# Editing a minibinder against a Paenibacillus cache domain-containing protein

Target sequence: MKIDAYGRLFEQELLLNDMTYGLGVFFAKDAYEPGVTYRSQYVHRDGGQIRQTTEYDDPQYNYLTQPWYTEAVKRGKELNFKEPFYDTKMKVNMITISTGVSDTLNQVVSRFRV

Starting binder, 93 residues: MSKRIKKLLEVIKENPGADKEFDYRVTLKDEDVFNEFKELVPEEKEIEDKILKEAKKRGIKVKTYKNDANLILLIIFELLDRLKEKRKKKKKQ

Here is the predicted structure of the unmutated complex.
């Protein structure tokens, strides 16, 4: 799915459901586009508005090393329930669930060897 | 299964799942929502089965392997919808 489609899906979810502060997708290095280290979209509440941001693409933040990201990668399909932490981009304490998604095509080829 | 999930299946038909590694991040508004969402995790298998059945009915390909990006996202959204309904019932009681 292209990142713009994620932005629209996440915005719709935030409009329909007031239990969420934000939704995001955070690609692994080179995963969205070769040669691109950071590629993300985060959609979140900002007062009475819904805002989309790529601020997490900042190399200085380096989301690839953040616990909420790395813990989810280690759990794979299991949901990672992260203890509350302060988020330096949104400047709020965050209550986060995250999950890693792996390349299922490689798993299929390896499993069903033709 | 919610009407919203049925609509999202049509979006997925036009937007196949990513074949690369990434993380989804879900930020909840407060600790009560977080704990209540956690209690619904055991419902994941039932939700998966319903989504796959509906996708098959519509001729929409969703990978049956547990790491499908679209399947994982739909499961998360259905869990949020179920949590919303559960919280409505608690307020009425």

The site on this cache domain-containing protein is mostly β-sheet. The binder's strand, residues 22–28, pairs with target Y21–F26 on one side and target I95–V101 on the other. Binder helix 2 covers target F81 and I97, while helix 3 lies against target F10, E13 and M19.

All complexes here are modeled, and the binding outcomes are predictions drawn from them, not measurements. Each mutant is built on the best design so far and compared with it. Residues belong to the binder unless marked as the target's.

## The strand and its flanking helices

F22L+F34L is predicted to bind more tightly, and both edits carry forward. L22 keeps the phenylalanine's contacts with target V25, F27 and V101, as L34 does with target F81, I95 and I97. Leucine may fit one or both hydrophobic patches more comfortably, but the two effects cannot be separated.

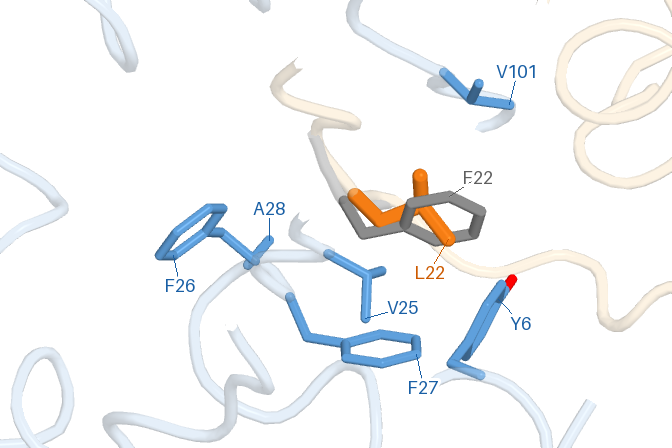
F22L beside target V25, F27 and V101, with the old side chain gray, the new one orange and target residues blue. Only one of the repeated predictions is pictured each time, with dashes for its possible hydrogen bonds; the discussion ignores those that don't recur across predictions.

I12L+D19Y+E21V is computed to be unfavorable and is dropped. Y19 removes a negative charge near target D103, though neither it nor L12 makes a lasting contact. V21 keeps the backbone hydrogen bond to target A28 and adds packing there. These contacts do not explain the decline.

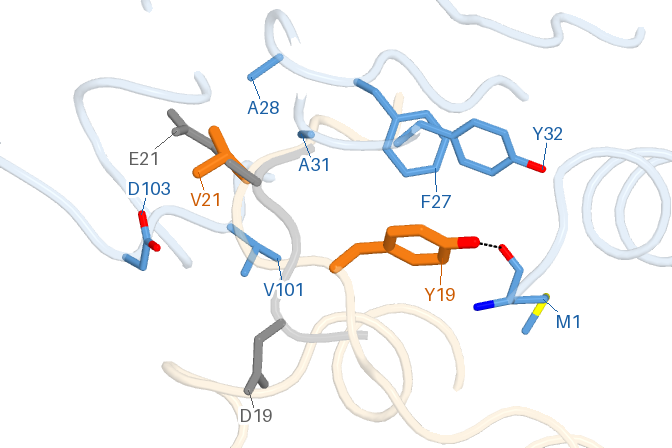
E21V and D19Y near target A28 and D103.

Y24L+I72V leaves predicted binding about the same and is not kept. L24 retains target V25 and the backbone bond to target T99, but loses the tyrosine's hydrogen bond to target Y6 and its packing against target Y6, F10 and T99. V72 still touches target V101. New contacts, including a salt bridge from K63 to target D103, may compensate.

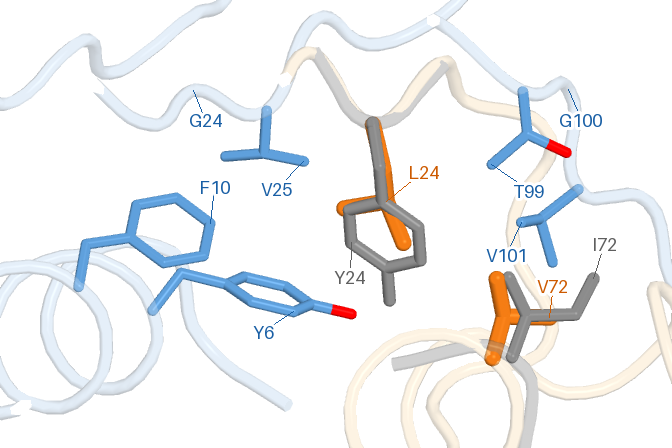
Y24L and I72V among target Y6, F10, V25 and V101.

The calculation disfavors K20M+Y24I+L83F. I24 keeps only the backbone bond to target T99, without even leucine's contact with target V25. M20 trades a hydrogen bond to the backbone of target Y32 for packing, and F83 stays against target M19. Lost packing at position 24 is one plausible cost.

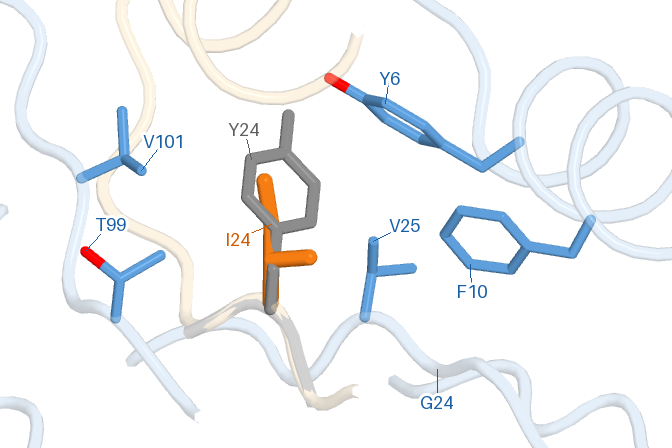
Y24I with target Y6, F10, V25 and T99.

R4K+R87I makes no clear difference to computed binding and is set aside. K4 preserves the salt bridge to target E13 while losing target L16, and I87 meets target M19 as arginine did. Neither position appears to require arginine.

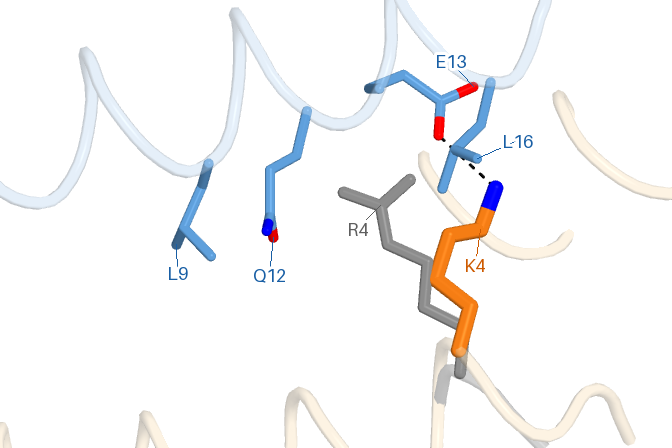
R4K near target E13 and L16.

## The loops and the start of helix 2

K20Q+K91N is computed to be roughly neutral and is not adopted. Q20 still rests against target F27, and its hydrogen bond moves from the backbone of target Y32 to that of target A31. A neutral polar side chain seems able to stand in here. Position 91 has no stable contact either way.

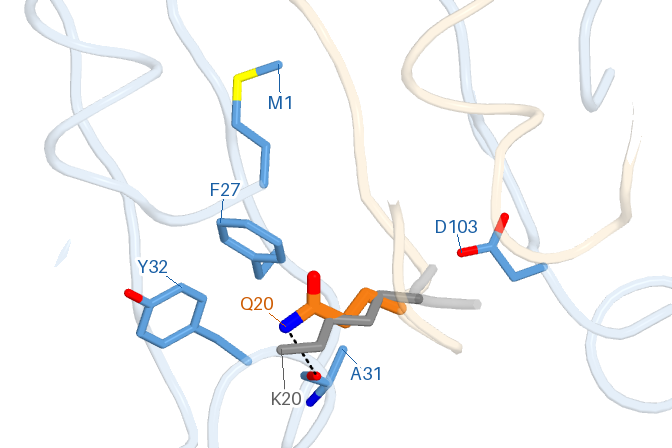
K20Q beside target F27, A31 and Y32.

L22M+K29T+Y65N is predicted to boost binding and becomes the best design so far. Flexible M22 keeps leucine's partners, target V25, F27 and V101. T29 gives up packing and a backbone bond with target M19 to lie against target Y21, while N65 just brushes target K77. Nearby, R25 gains a hydrogen bond to target T96. No single edit can be credited.

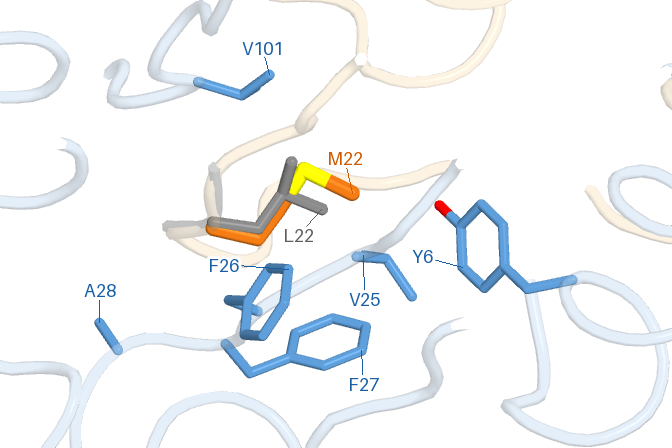
L22M with target V25, F27 and V101.

P16W+E31W is predicted to bind much more weakly. W16 loses proline's faint contact with target M1, whereas W31 gains packing against target P84 and I95. The hydrogen bond from R25 to target T96 disappears, as does T27's packing against target Y42, suggesting that the added bulk disturbs the strand.

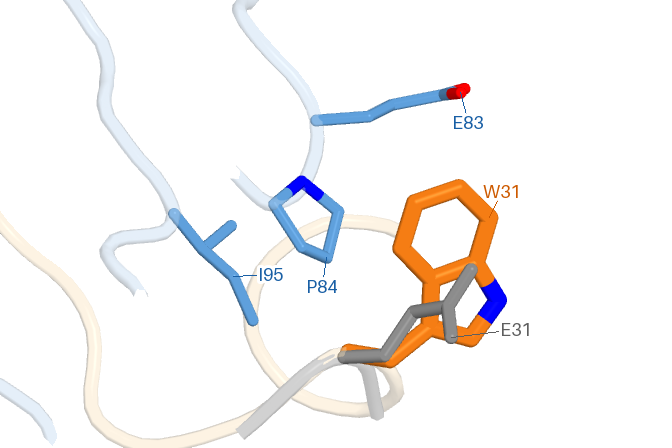
E31W near target E83, P84 and I95.

## The strand's side chains

Y24N+K84E is strongly disfavored by the calculation. The mutant cannot be placed reliably on the target, so its contacts are unknown. It removes the aromatic ring beside target Y6 and F10 and reverses the charge of a lysine that donates a hydrogen bond to the backbone of target L16. Either change could matter.

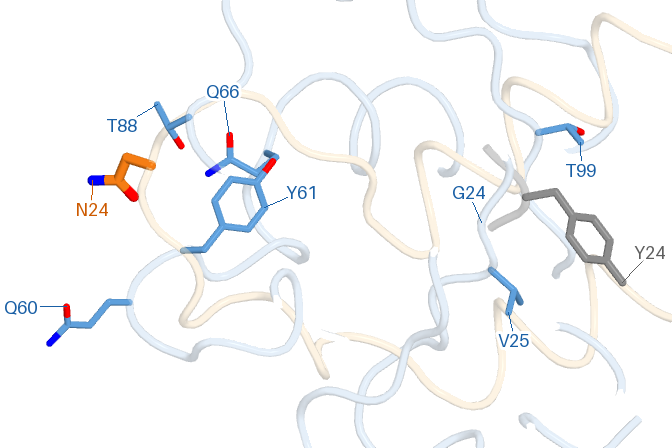
Y24N laid onto the earlier design's pose, with target G24, V25 and T99.

M22W+R25L is predicted to diminish binding sharply. The binder shifts, and neither new residue holds a contact. Gone are arginine's salt bridge to target D87, hydrogen bonds to target Y56 and T96, and packing against target F26 and W68. Leucine cannot supply those polar interactions, and tryptophan may be too large for methionine's place beside target V25 and F27.

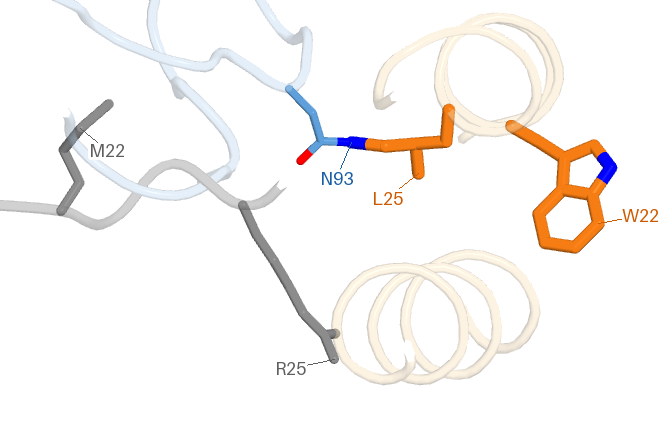
R25L and M22W with target N93, the old binder laid onto the new pose.

D23E+L34N is computed to be unfavorable. The longer E23 reaches target A72 and hydrogen-bonds to the backbone of target V73 instead of target T99 and G100. N34 keeps target I95 but loses target F81 and I97, perhaps because a polar amide suits this hydrophobic patch less than leucine or phenylalanine does.

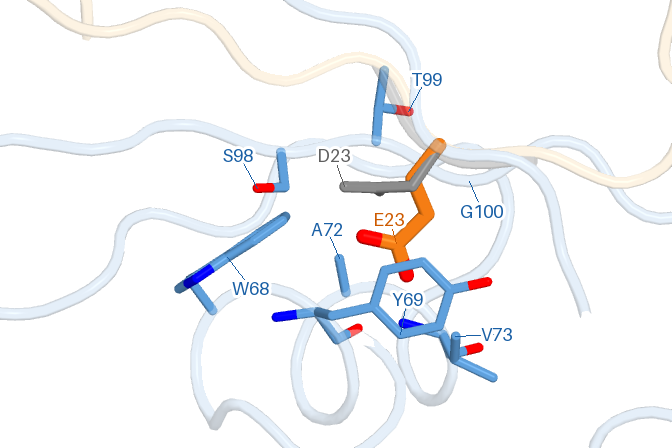
D23E among target Y69, A72, V73 and T99.

## The helix faces and neighboring loops

Weaker binding is predicted for F37L+K66L. Where F37 covers target F81 and I97, the smaller L37 only grazes the latter. L66 loses lysine's packing and hydrogen bond with target K77, and M22 parts from target V101. Both edits thin the interface, so either could be responsible.

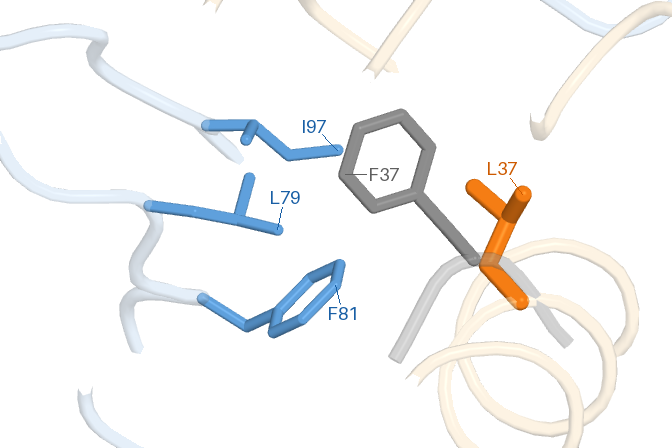
F37L facing target L79, F81 and I97.

With L28F+F77S, predicted binding is essentially unchanged, and neither edit is retained. F28 keeps the backbone bond to target I95, while its packing moves from that residue to target M19 and I97. S77 exchanges packing against target L9, F10 and E13 for a hydrogen bond to that glutamate. L8 and V11 now reach target L9, possibly offsetting the missing ring.

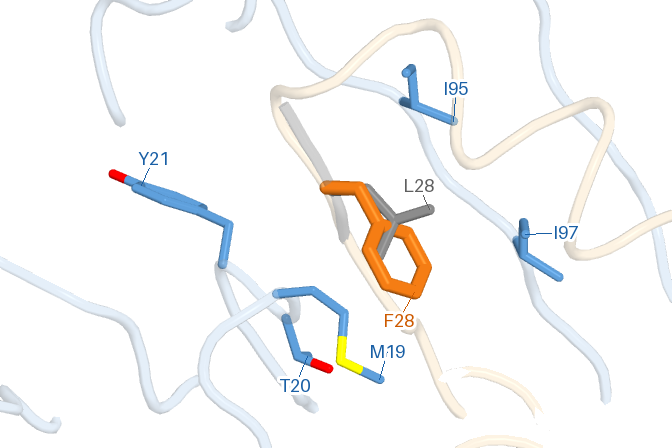
L28F with target M19, T20, I95 and I97.

K20E+E31D is computed to be highly unfavorable. E20 still touches target F27, but its hydrogen bond goes to the backbone of target M1 instead of target Y32. D31, like glutamate, hardly meets target I95. Unlike lysine or glutamine, a carboxylate cannot donate a hydrogen bond to the target's A31–Y32 loop, though this hardly explains so large a drop.

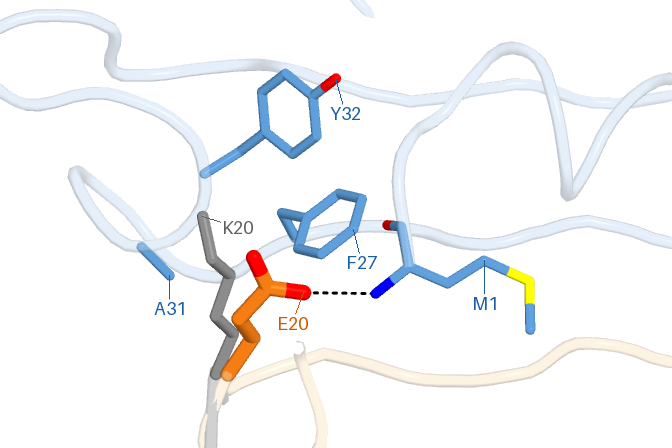
K20E near target M1, F27 and Y32.

N15F+K84Y is predicted to bind far more weakly. F15 gains packing against target A5 and L9. Y84 lies against target N17 and M19 but loses lysine's hydrogen bond and packing with target L16. Together with the K84E mutant, this suggests that lysine suits the end of this target helix, although neither mutant isolates it.

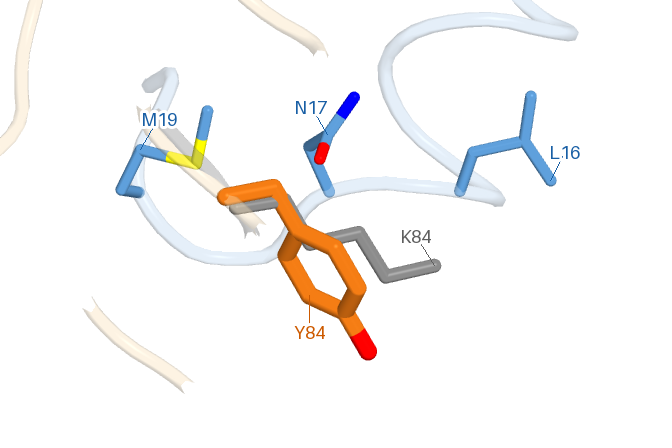
K84Y beside target L16, N17 and M19.

## The edges of the strand

The calculation favors T27S+T64D, and both edits are kept. S27 preserves the backbone bonds to target Y21 and G22 and the hydrogen bond to target Y42. Without threonine's methyl group, it packs against target Y21 and G22 instead of target Y42, which may mean a closer fit. D64 has no persistent target contact, but an indirect contribution remains possible.

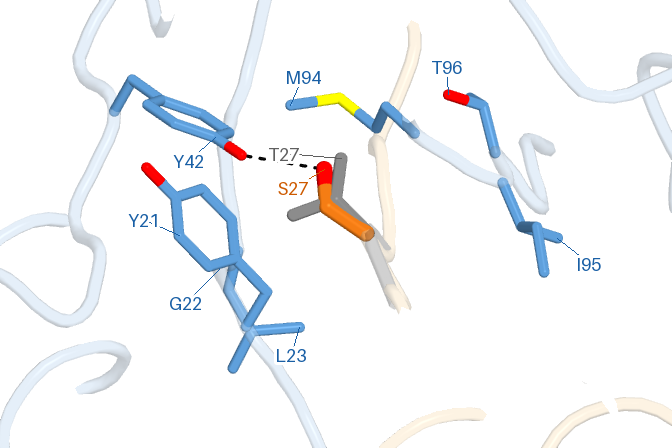
T27S among target Y21, G22, Y42 and M94.

E21G+D68H is predicted to diminish binding. G21 adds a backbone bond to target S102, and H68 engages target K77, but K20 loses target F27 and Y32. Glycine's flexibility may loosen the loop leading into the strand.

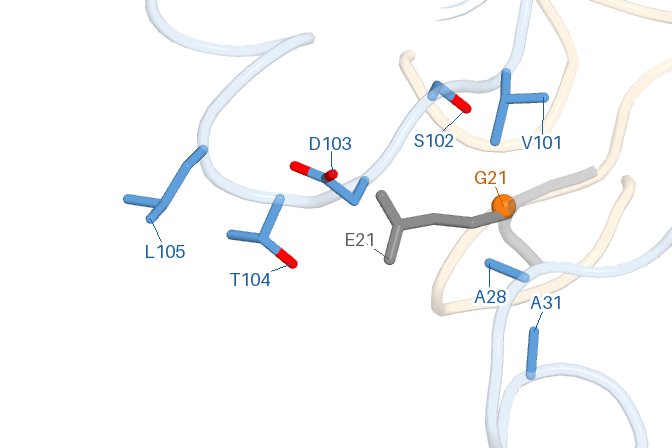
E21G near target A28, A31 and S102.

## The whole interface

The best design overall is the T27S+T64D mutant, which differs from the start by F22M+T27S+K29T+F34L+T64D+Y65N. It is predicted to bind much more tightly than the starting binder, and its interface is modeled with confidence.

Final binder: MSKRIKKLLEVIKENPGADKEMDYRVSLTDEDVLNEFKELVPEEKEIEDKILKEAKKRGIKVKDNKNDANLILLIIFELLDRLKEKRKKKKKQ

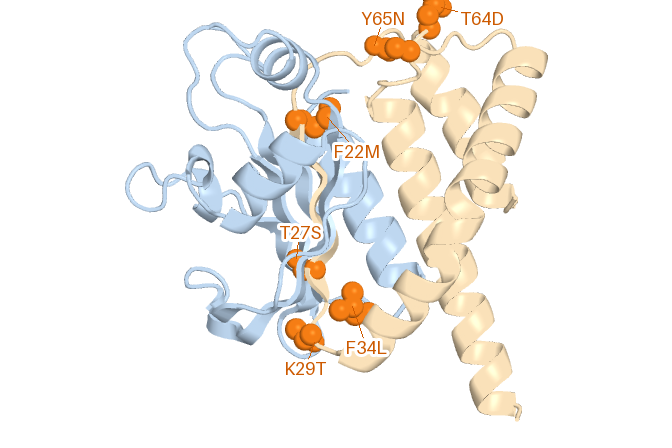
The final complex, with the target pale blue, the binder pale orange and side chains that differ from the start as orange spheres.

The predictions favor a binder strand paired with the target along both edges and flanked by hydrophobic helix faces. Because edits come in groups, preferences at single positions are inferences.

On the strand, they favor methionine or leucine at 22 against target V25, F27 and V101, arginine at 25 for target D87 and Y56, and a small hydroxyl side chain at 27 for target Y42. Position 24 suits tyrosine, with leucine tolerated. Around the strand, they favor leucine at 34 and phenylalanine at 37 over target F81 and I97, a hydrogen-bond donor at 20, and lysine at 84 beside target L16.

The changes to avoid are those accompanying weaker predicted binding, especially acidic residues at 20 or 84, tyrosine at 84, tryptophan at 16, 22 or 31, isoleucine or asparagine at 24, a polar residue at 34, and loss of R25 or F37.